Antibody Fv variants against ABRACL

Target, the Costars family protein ABRACL: MNVDHEVKLLVEEIHRLGSKNADGKLSVKFGVLFQDDKCANLFEALVGTLKAAKRRKIITYSGELLLQGVHDDVDIILLQD

Starting antibody Fv: VH: QVQLQESGPGLVKPSETLSLTCTVSGFDMDFYTWHWVRQAPGKGLEWLGVIVDVDFALYNTPFTSRLTISVDTSKNQFSLKLSSVTAADTAVYYCARLAKGALDHWGQGTLVTVSS VL: EIVLTQSPDFQSVTPKEKVTITCRASQSVSKFLHWYQQKPDQSPKLLIKHASELQSGIPSRFSGSGSGTDFTLTINSLEAEDAATYYCQQSLKYPLTFGQGTKLEIK

The predicted pose of the binder on its target:
Amino acid sequence: MNVDHEVKLLVEEIHRLGSKNADGKLSVKFGVLFQDDKCANLFEALVGTLKAAKRRKIITYSGELLLQGVHDDVDIILLQD
Amino acid sequence: QVQLQESGPGLVKPSETLSLTCTVSGFDMDFYTWHWVRQAPGKGLEWLGVIVDVDFALYNTPFTSRLTISVDTSKNQFSLKLSSVTAADTAVYYCARLAKGALDHWGQGTLVTVSS
Amino acid sequence: EIVLTQSPDFQSVTPKEKVTITCRASQSVSKFLHWYQQKPDQSPKLLIKHASELQSGIPSRFSGSGSGTDFTLTINSLEAEDAATYYCQQSLKYPLTFGQGTKLEIK
Repeated sequence: MNVDHEVKLLVEEIHRLGSKNADGKLSVKFGVLFQDDKCANLFEALVGTLKAAKRRKIITYSGELLLQGVHDDVDIILLQD
Repeated sequence: QVQLQESGPGLVKPSETLSLTCTVSGFDMDFYTWHWVRQAPGKGLEWLGVIVDVDFALYNTPFTSRLTISVDTSKNQFSLKLSSVTAADTAVYYCARLAKGALDHWGQGTLVTVSS
Repeated sequence: EIVLTQSPDFQSVTPKEKVTITCRASQSVSKFLHWYQQKPDQSPKLLIKHASELQSGIPSRFSGSGSGTDFTLTINSLEAEDAATYYCQQSLKYPLTFGQGTKLEIK
């Protein structure tokens, strides 16, 4: 598995599924990413890719855990393309 | 390539703690979730729980008071402890990796018998 | 908890015939439904993910369909090696759950 490739795919999917927030940044809810058919097929482990992208400051989201069914309403915010 | 192997005692006395370790051959335990599933003789598959992060595991409801799942990423291992076992806990125990929502890699399984 | 109910529980089947196994979820799981094959004394083996996507290395005679609550695993032109127990599993919500299993035997 290539983490750099999956992070690049994540940015593309945020552009596809997201909308601009009040700060003008693309934002998408975790639940939307998780349940999207294309994302389900693209990512080996979506949460692992999200954690890697956050560490790299490509995205941000509040908290440390993204658990499906619990954190579906957490915003995933794109910081850089 | 990911490979999983369960290890631990095959015989456990009632009221004691069942303890198993799964050794993962691979580099990136951090990106996936790691699961335990069991199967009583002649019965179906029963999901026990998952380790999501070093400090976070989630357990199937009947096991929340007895089950602990932990991970040691430095050893590429994750573990199961089930306390206060009875004959009903006799089963083959599998470790597995979840990817794209499915358990795509399974260990070979290890039979644990609970008997006096 | 999402309960998965398979049908039938058991089926005796003839080689080269088409076999259909169903899985019904107690609430929608969208396409987050997966199928496994388990032969005696072996670990389960992933066949189909996301209702219809064939896992790498699985013969094309296996296919899956469905969405929401009703799912089907189909084996076109059954082979003797397909004698096994088949399970569905959902991954939309924790706890992850399995169907009770469908055992296929060869006549």

The site on ABRACL combines helices and loops. One stretch runs from F34 and Q35 through A40, N41 and the E44 loop into the helix carrying G48 and K51, with the N-terminal M1 and V3 nearby. Another is a loop presenting E64, L65, L67 and Q68. Binder residues carry H: or L: for the heavy or light chain, and target residues have no prefix. Numbering is sequential along each chain. All structures and binding effects described here are computed, and none has been measured in a laboratory.

The starting design is the current lead when L:Y94H replaces a CDR-L3 tyrosine that rests against L67 and Q68. The edit is predicted to impair binding severely. Histidine keeps both contacts and hydrogen bonds to the Q68 backbone. Elsewhere, H:D30 gains a salt bridge with K51, while H:D55 comes close to the like-charged E64. That repulsion and the smaller, more polar ring may both contribute.

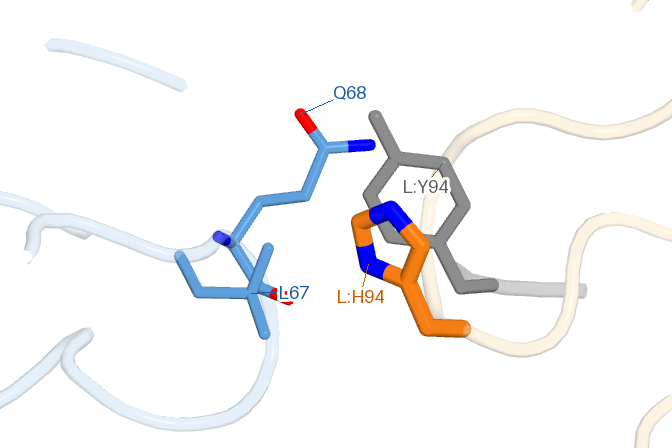
L:Y94H beside L67 and Q68, with the old side chain gray, the new one orange and target residues blue. Dashes in these pictures mark polar contacts in a single prediction; the text goes by what most predictions agree on, which may be fewer bonds.

L:H50L/L:S91L/L:Y94S changes a histidine touching A40, a serine whose backbone hydrogen bonds to Q68, and the same tyrosine. This variant is far inferior by the score. It cannot be placed reliably on the target, so its contacts are unknown and no single edit can be blamed.

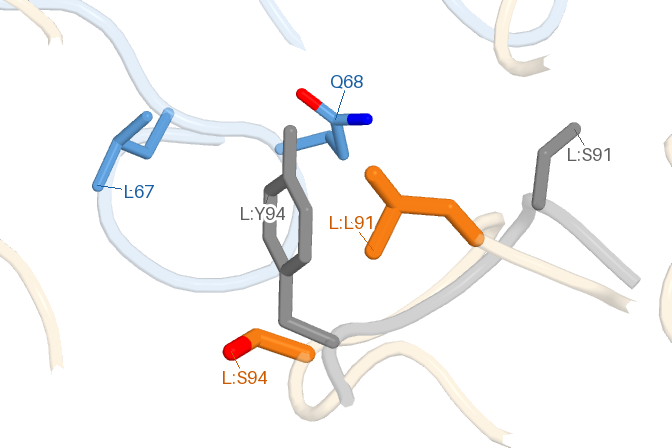
L:S91L and L:Y94S with target L67 and Q68.

L:Y94N puts a small amide where the tyrosine meets L67 and Q68. It underperforms in silico. Asparagine hydrogen bonds to the Q68 backbone but gives up the packing, and L:F32 loses F34. New heavy-chain contacts with L65 and target H71 apparently do not make up for this.

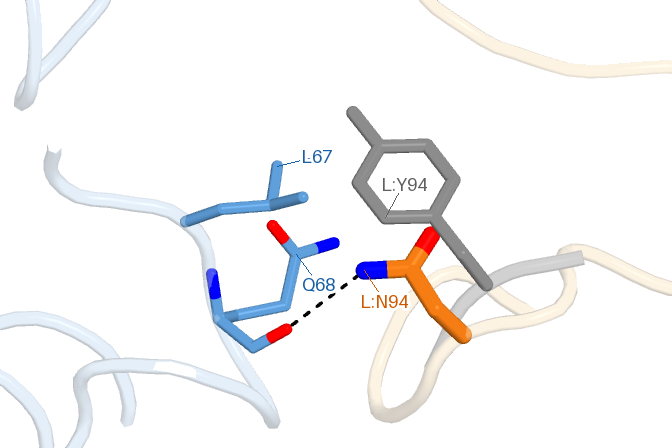
L:Y94N with target L67 and Q68.

H:K100R alters a CDR-H3 lysine that lies along N41, F43 and E44, hydrogen bonds to the N41 backbone and pairs backbone to backbone with E44. The edit is predicted to weaken binding. Arginine keeps the E44 contacts and bonds to N41 and the A40 backbone, but no longer packs against N41 or F43. Since the charge is unchanged, the slimmer lysine probably fits better.

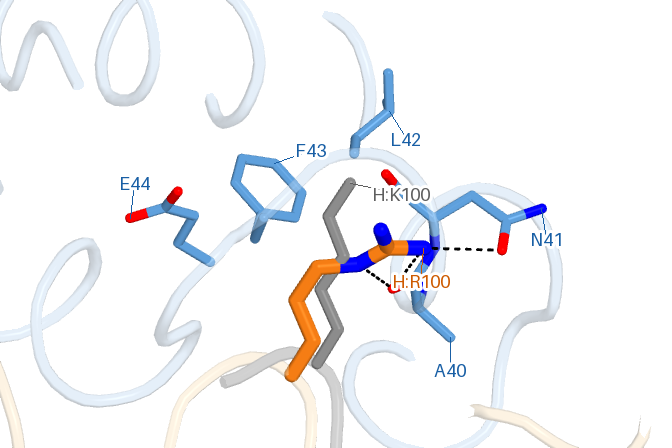
H:K100R with the target stretch from A40 to E44.

H:F56Y adds a hydroxyl to a CDR-H2 ring lying on L65 and L67. It is predicted to improve binding and becomes the current lead. The tyrosine sits against E64 and L65, where a ring with a polar tip may suit the boundary between acidic and hydrophobic surface.

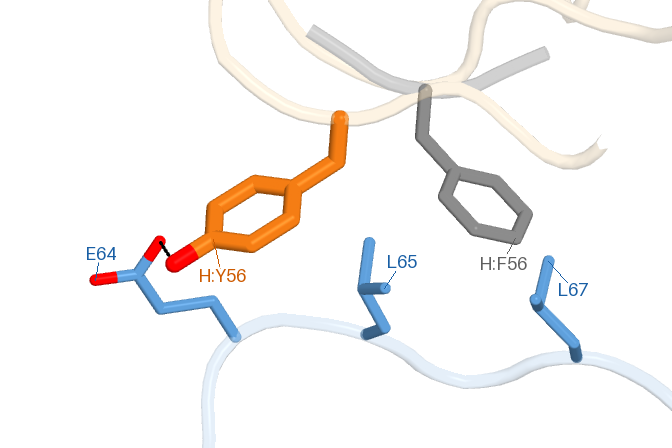
H:F56Y with target E64, L65 and L67.

L:K93I replaces a CDR-L3 lysine that contacts G69. The variant is inferior by the score. Isoleucine only grazes Q68, and neighbouring L:Y94 loses its backbone hydrogen bond with Q68, although H:Y56 gains L67. A side chain branched close to the backbone may disturb how this loop sits.

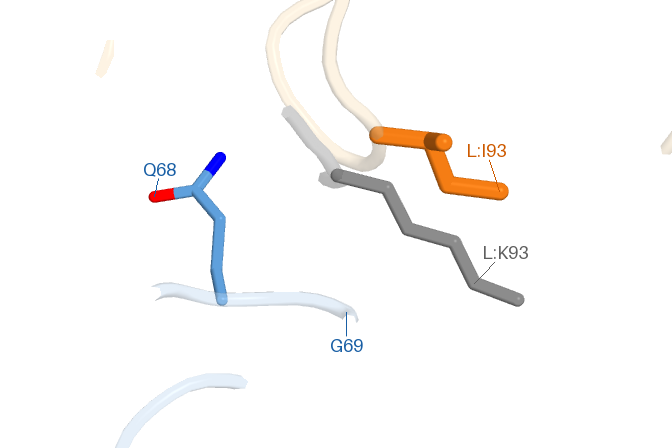
L:K93I with target Q68 and G69.

L:Y94L substitutes an aliphatic side chain for the tyrosine, which in the current lead covers L67 and Q68 and shares a backbone hydrogen bond with Q68. The edit is predicted to be highly damaging. Leucine retains all these contacts, so they do not explain the loss. Together with the histidine and asparagine results, this suggests a preference for the particular size and shape of tyrosine.

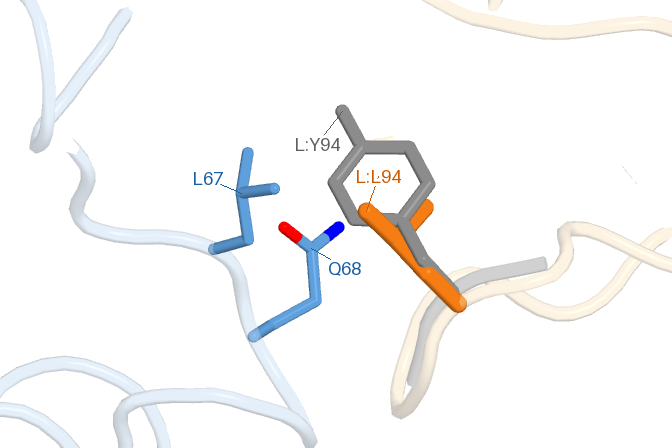
L:Y94L with target L67 and Q68.

H:G101N adds a side chain at a CDR-H3 glycine that has no consistent contact with the target. It outperforms in silico and joins H:F56Y in the current lead. Asparagine reaches F34, plausibly filling space that glycine leaves empty.

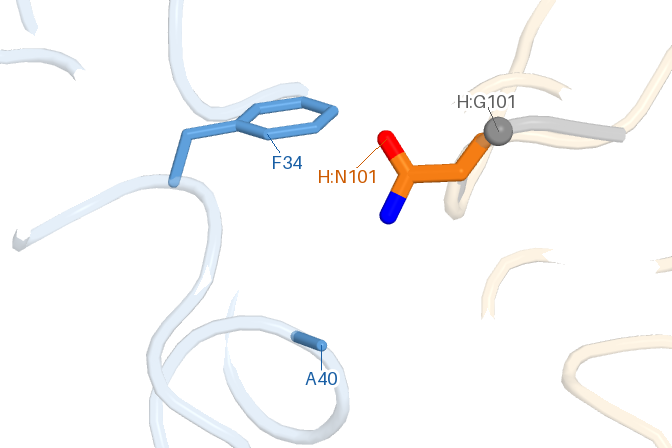
H:G101N with target F34 and A40.

H:N101S shortens that asparagine where it meets F34. The edit is predicted to impair binding, so asparagine stays. Serine hardly reaches F34, supporting the idea that this position needs enough length to meet the ring.

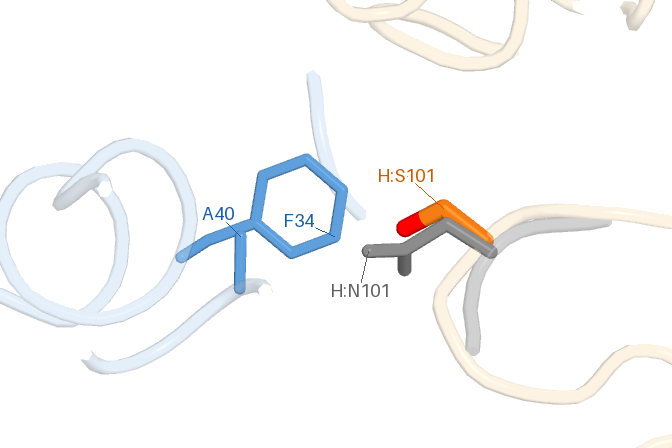
H:N101S with target F34 and A40.

L:E53H changes a CDR-L2 glutamate in marginal contact with N41. It is predicted to be tolerated, without a gain, and is not kept. Histidine settles against N41, while CDR-H2 gains contacts with L67 and loses others with K51 and E64. These changes may offset each other.

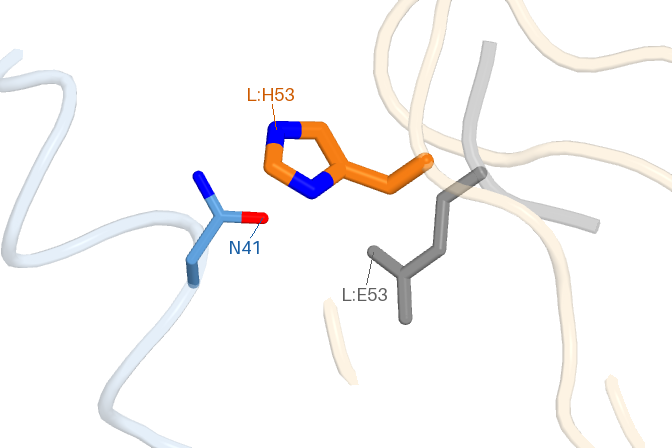
L:E53H with target N41.

L:H50F exchanges the histidine on A40 for a nonpolar ring. The variant is level by the score, and the current lead stands. Phenylalanine touches both A40 and N41, and H:R97 gains a salt bridge with E44. The extra contacts bring no evident benefit, and either ring seems adequate.

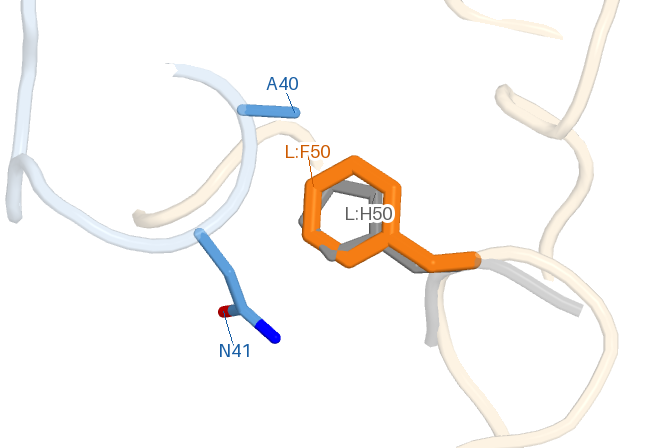
L:H50F with target A40 and N41.

L:L92T replaces the leucine resting on Q35. Predicted binding is essentially unchanged, and the edit is not carried forward. Threonine brushes F34, Q35, Q68 and G69, suggesting that close packing from this position matters little.

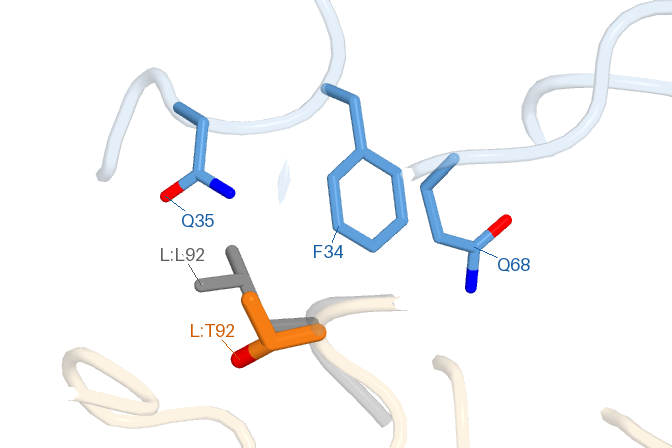
L:L92T with target F34, Q35 and Q68.

L:K31S removes a CDR-L1 lysine that lies against D37, forms a salt bridge with it and hydrogen bonds to N41. The variant matches the current lead in silico and does not replace it. Serine keeps only a faint contact with D37, and CDR-H2 trades contacts with K51 and E64 for others with L65 and L67. The lysine's polar bonds may be worth little more than the interactions with water that they displace.

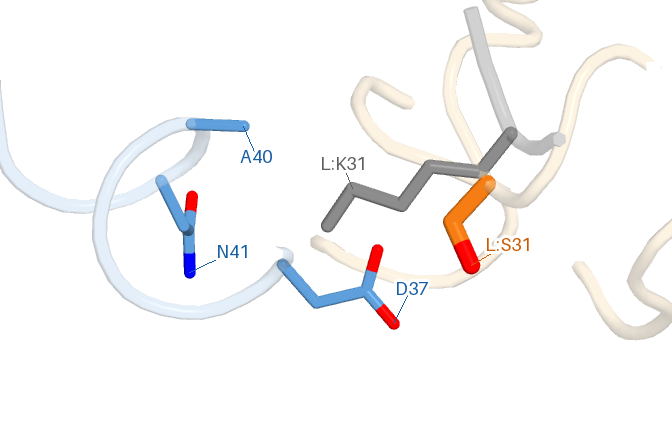
L:K31S with target D37, A40 and N41.

H:F31V shrinks a CDR-H1 phenylalanine spanning M1, V3, A45, G48 and T49. The edit is predicted to be neutral and is not kept. Valine holds only M1, and contacts from other binder residues to K51, F43 and Q68 also lapse. The contacts do not explain why this costs so little.

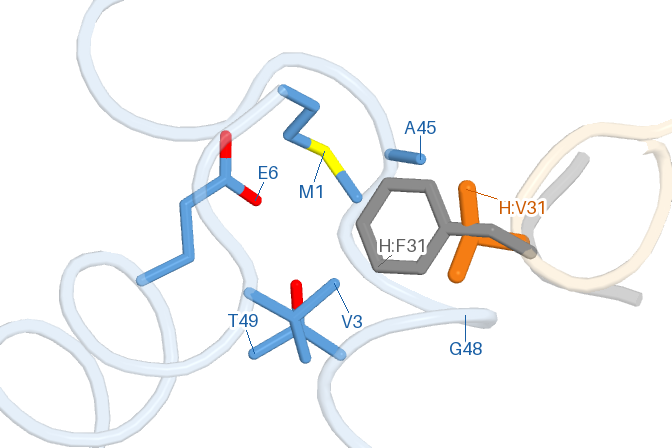
H:F31V with target M1, V3, E6, A45, G48 and T49.

H:D53T/H:A99G/L:F32L changes an aspartate salt-bridged to K51, an alanine just reaching E44, and a phenylalanine against F34, Q35 and A40. The combination is predicted to weaken binding. H:T53 and H:G99 skim L65 and E44 respectively, and L:L32 keeps only F34. Among other shifts, H:K100 loses F43. Reduced packing at L:32 is a plausible cause, since the K51 salt bridge also disappears in neutral variants, but the edits are not tested separately.

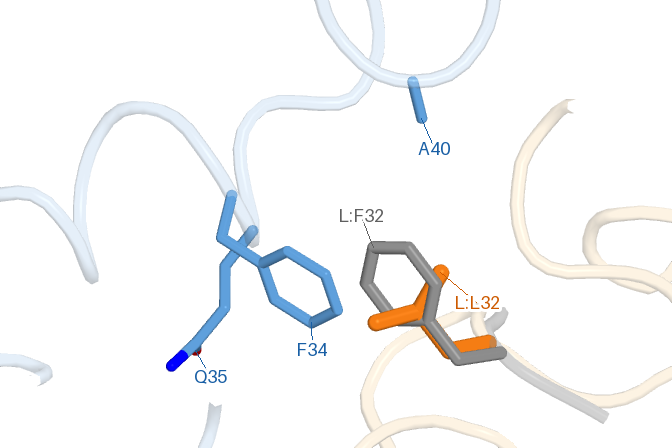
L:F32L with target F34, Q35 and A40.

H:V52Y/H:Y56H/H:L58Y edits CDR-H2, where the valine touches L65 and bonds through its backbone to K51, the tyrosine meets E64 and L65, and the leucine meets L67. The variant is predicted to strengthen binding and becomes the current lead. H:Y52 keeps the K51 bond, spreads across V47, K51, L65, L66 and L67, and hydrogen bonds to the L66 backbone. H:H56 retains the packing and adds a hydrogen bond to E64, while H:Y58 covers L67 and V70. Broader coverage of this loop probably outweighs the lost salt bridge between H:D53 and K51, though the credit belongs to the edits as a set.

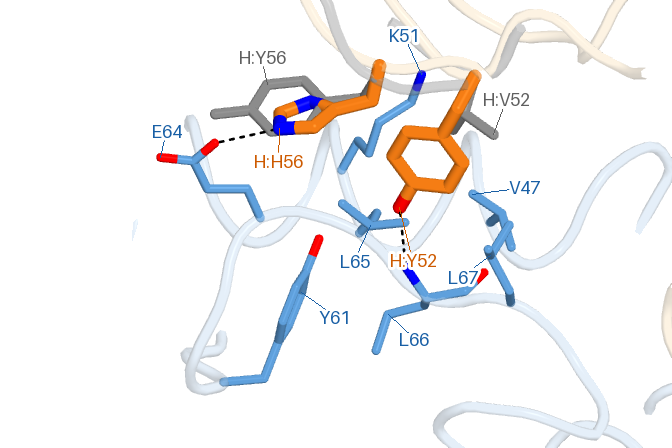
H:V52Y and H:Y56H with target V47, K51, Y61 and E64 to L67.

The best design overall is H:V52Y/H:F56H/H:L58Y/H:G101N relative to the start, to which it is far superior by the score, and its interface is modelled with confidence.

Final sequence: VH: QVQLQESGPGLVKPSETLSLTCTVSGFDMDFYTWHWVRQAPGKGLEWLGVIYDVDHAYYNTPFTSRLTISVDTSKNQFSLKLSSVTAADTAVYYCARLAKNALDHWGQGTLVTVSS VL: EIVLTQSPDFQSVTPKEKVTITCRASQSVSKFLHWYQQKPDQSPKLLIKHASELQSGIPSRFSGSGSGTDFTLTINSLEAEDAATYYCQQSLKYPLTFGQGTKLEIK

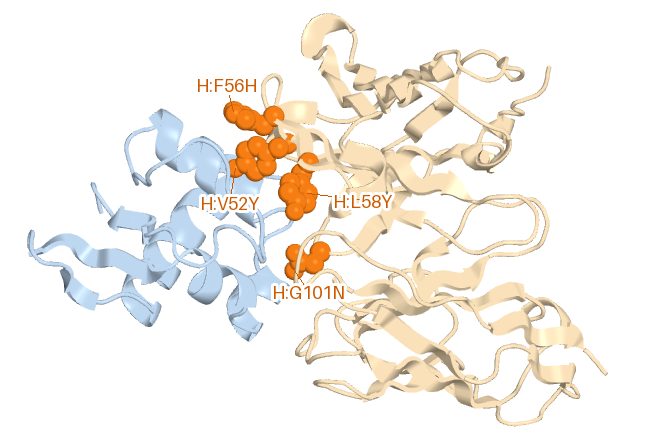
The whole final complex, with the target pale blue, the binder pale orange and side chains that differ from the start as orange spheres.

The predictions favor a binder that covers the target loop from E64 to V70 with aromatic side chains able to hydrogen bond. Tyrosine at L:94 is the clearest preference, and H:Y52, H:H56 and H:Y58 are favored as a group. Across F34 to E44, they favor lysine over arginine at H:100, asparagine over shorter residues at H:101 and, less certainly, phenylalanine at L:32. Positions H:31, L:31, L:50, L:53 and L:92 accept the single edits tried with little predicted change. The predictions argue against smaller residues at L:94, isoleucine in place of L:K93, and judging an edit only by the salt bridges or contacts it adds.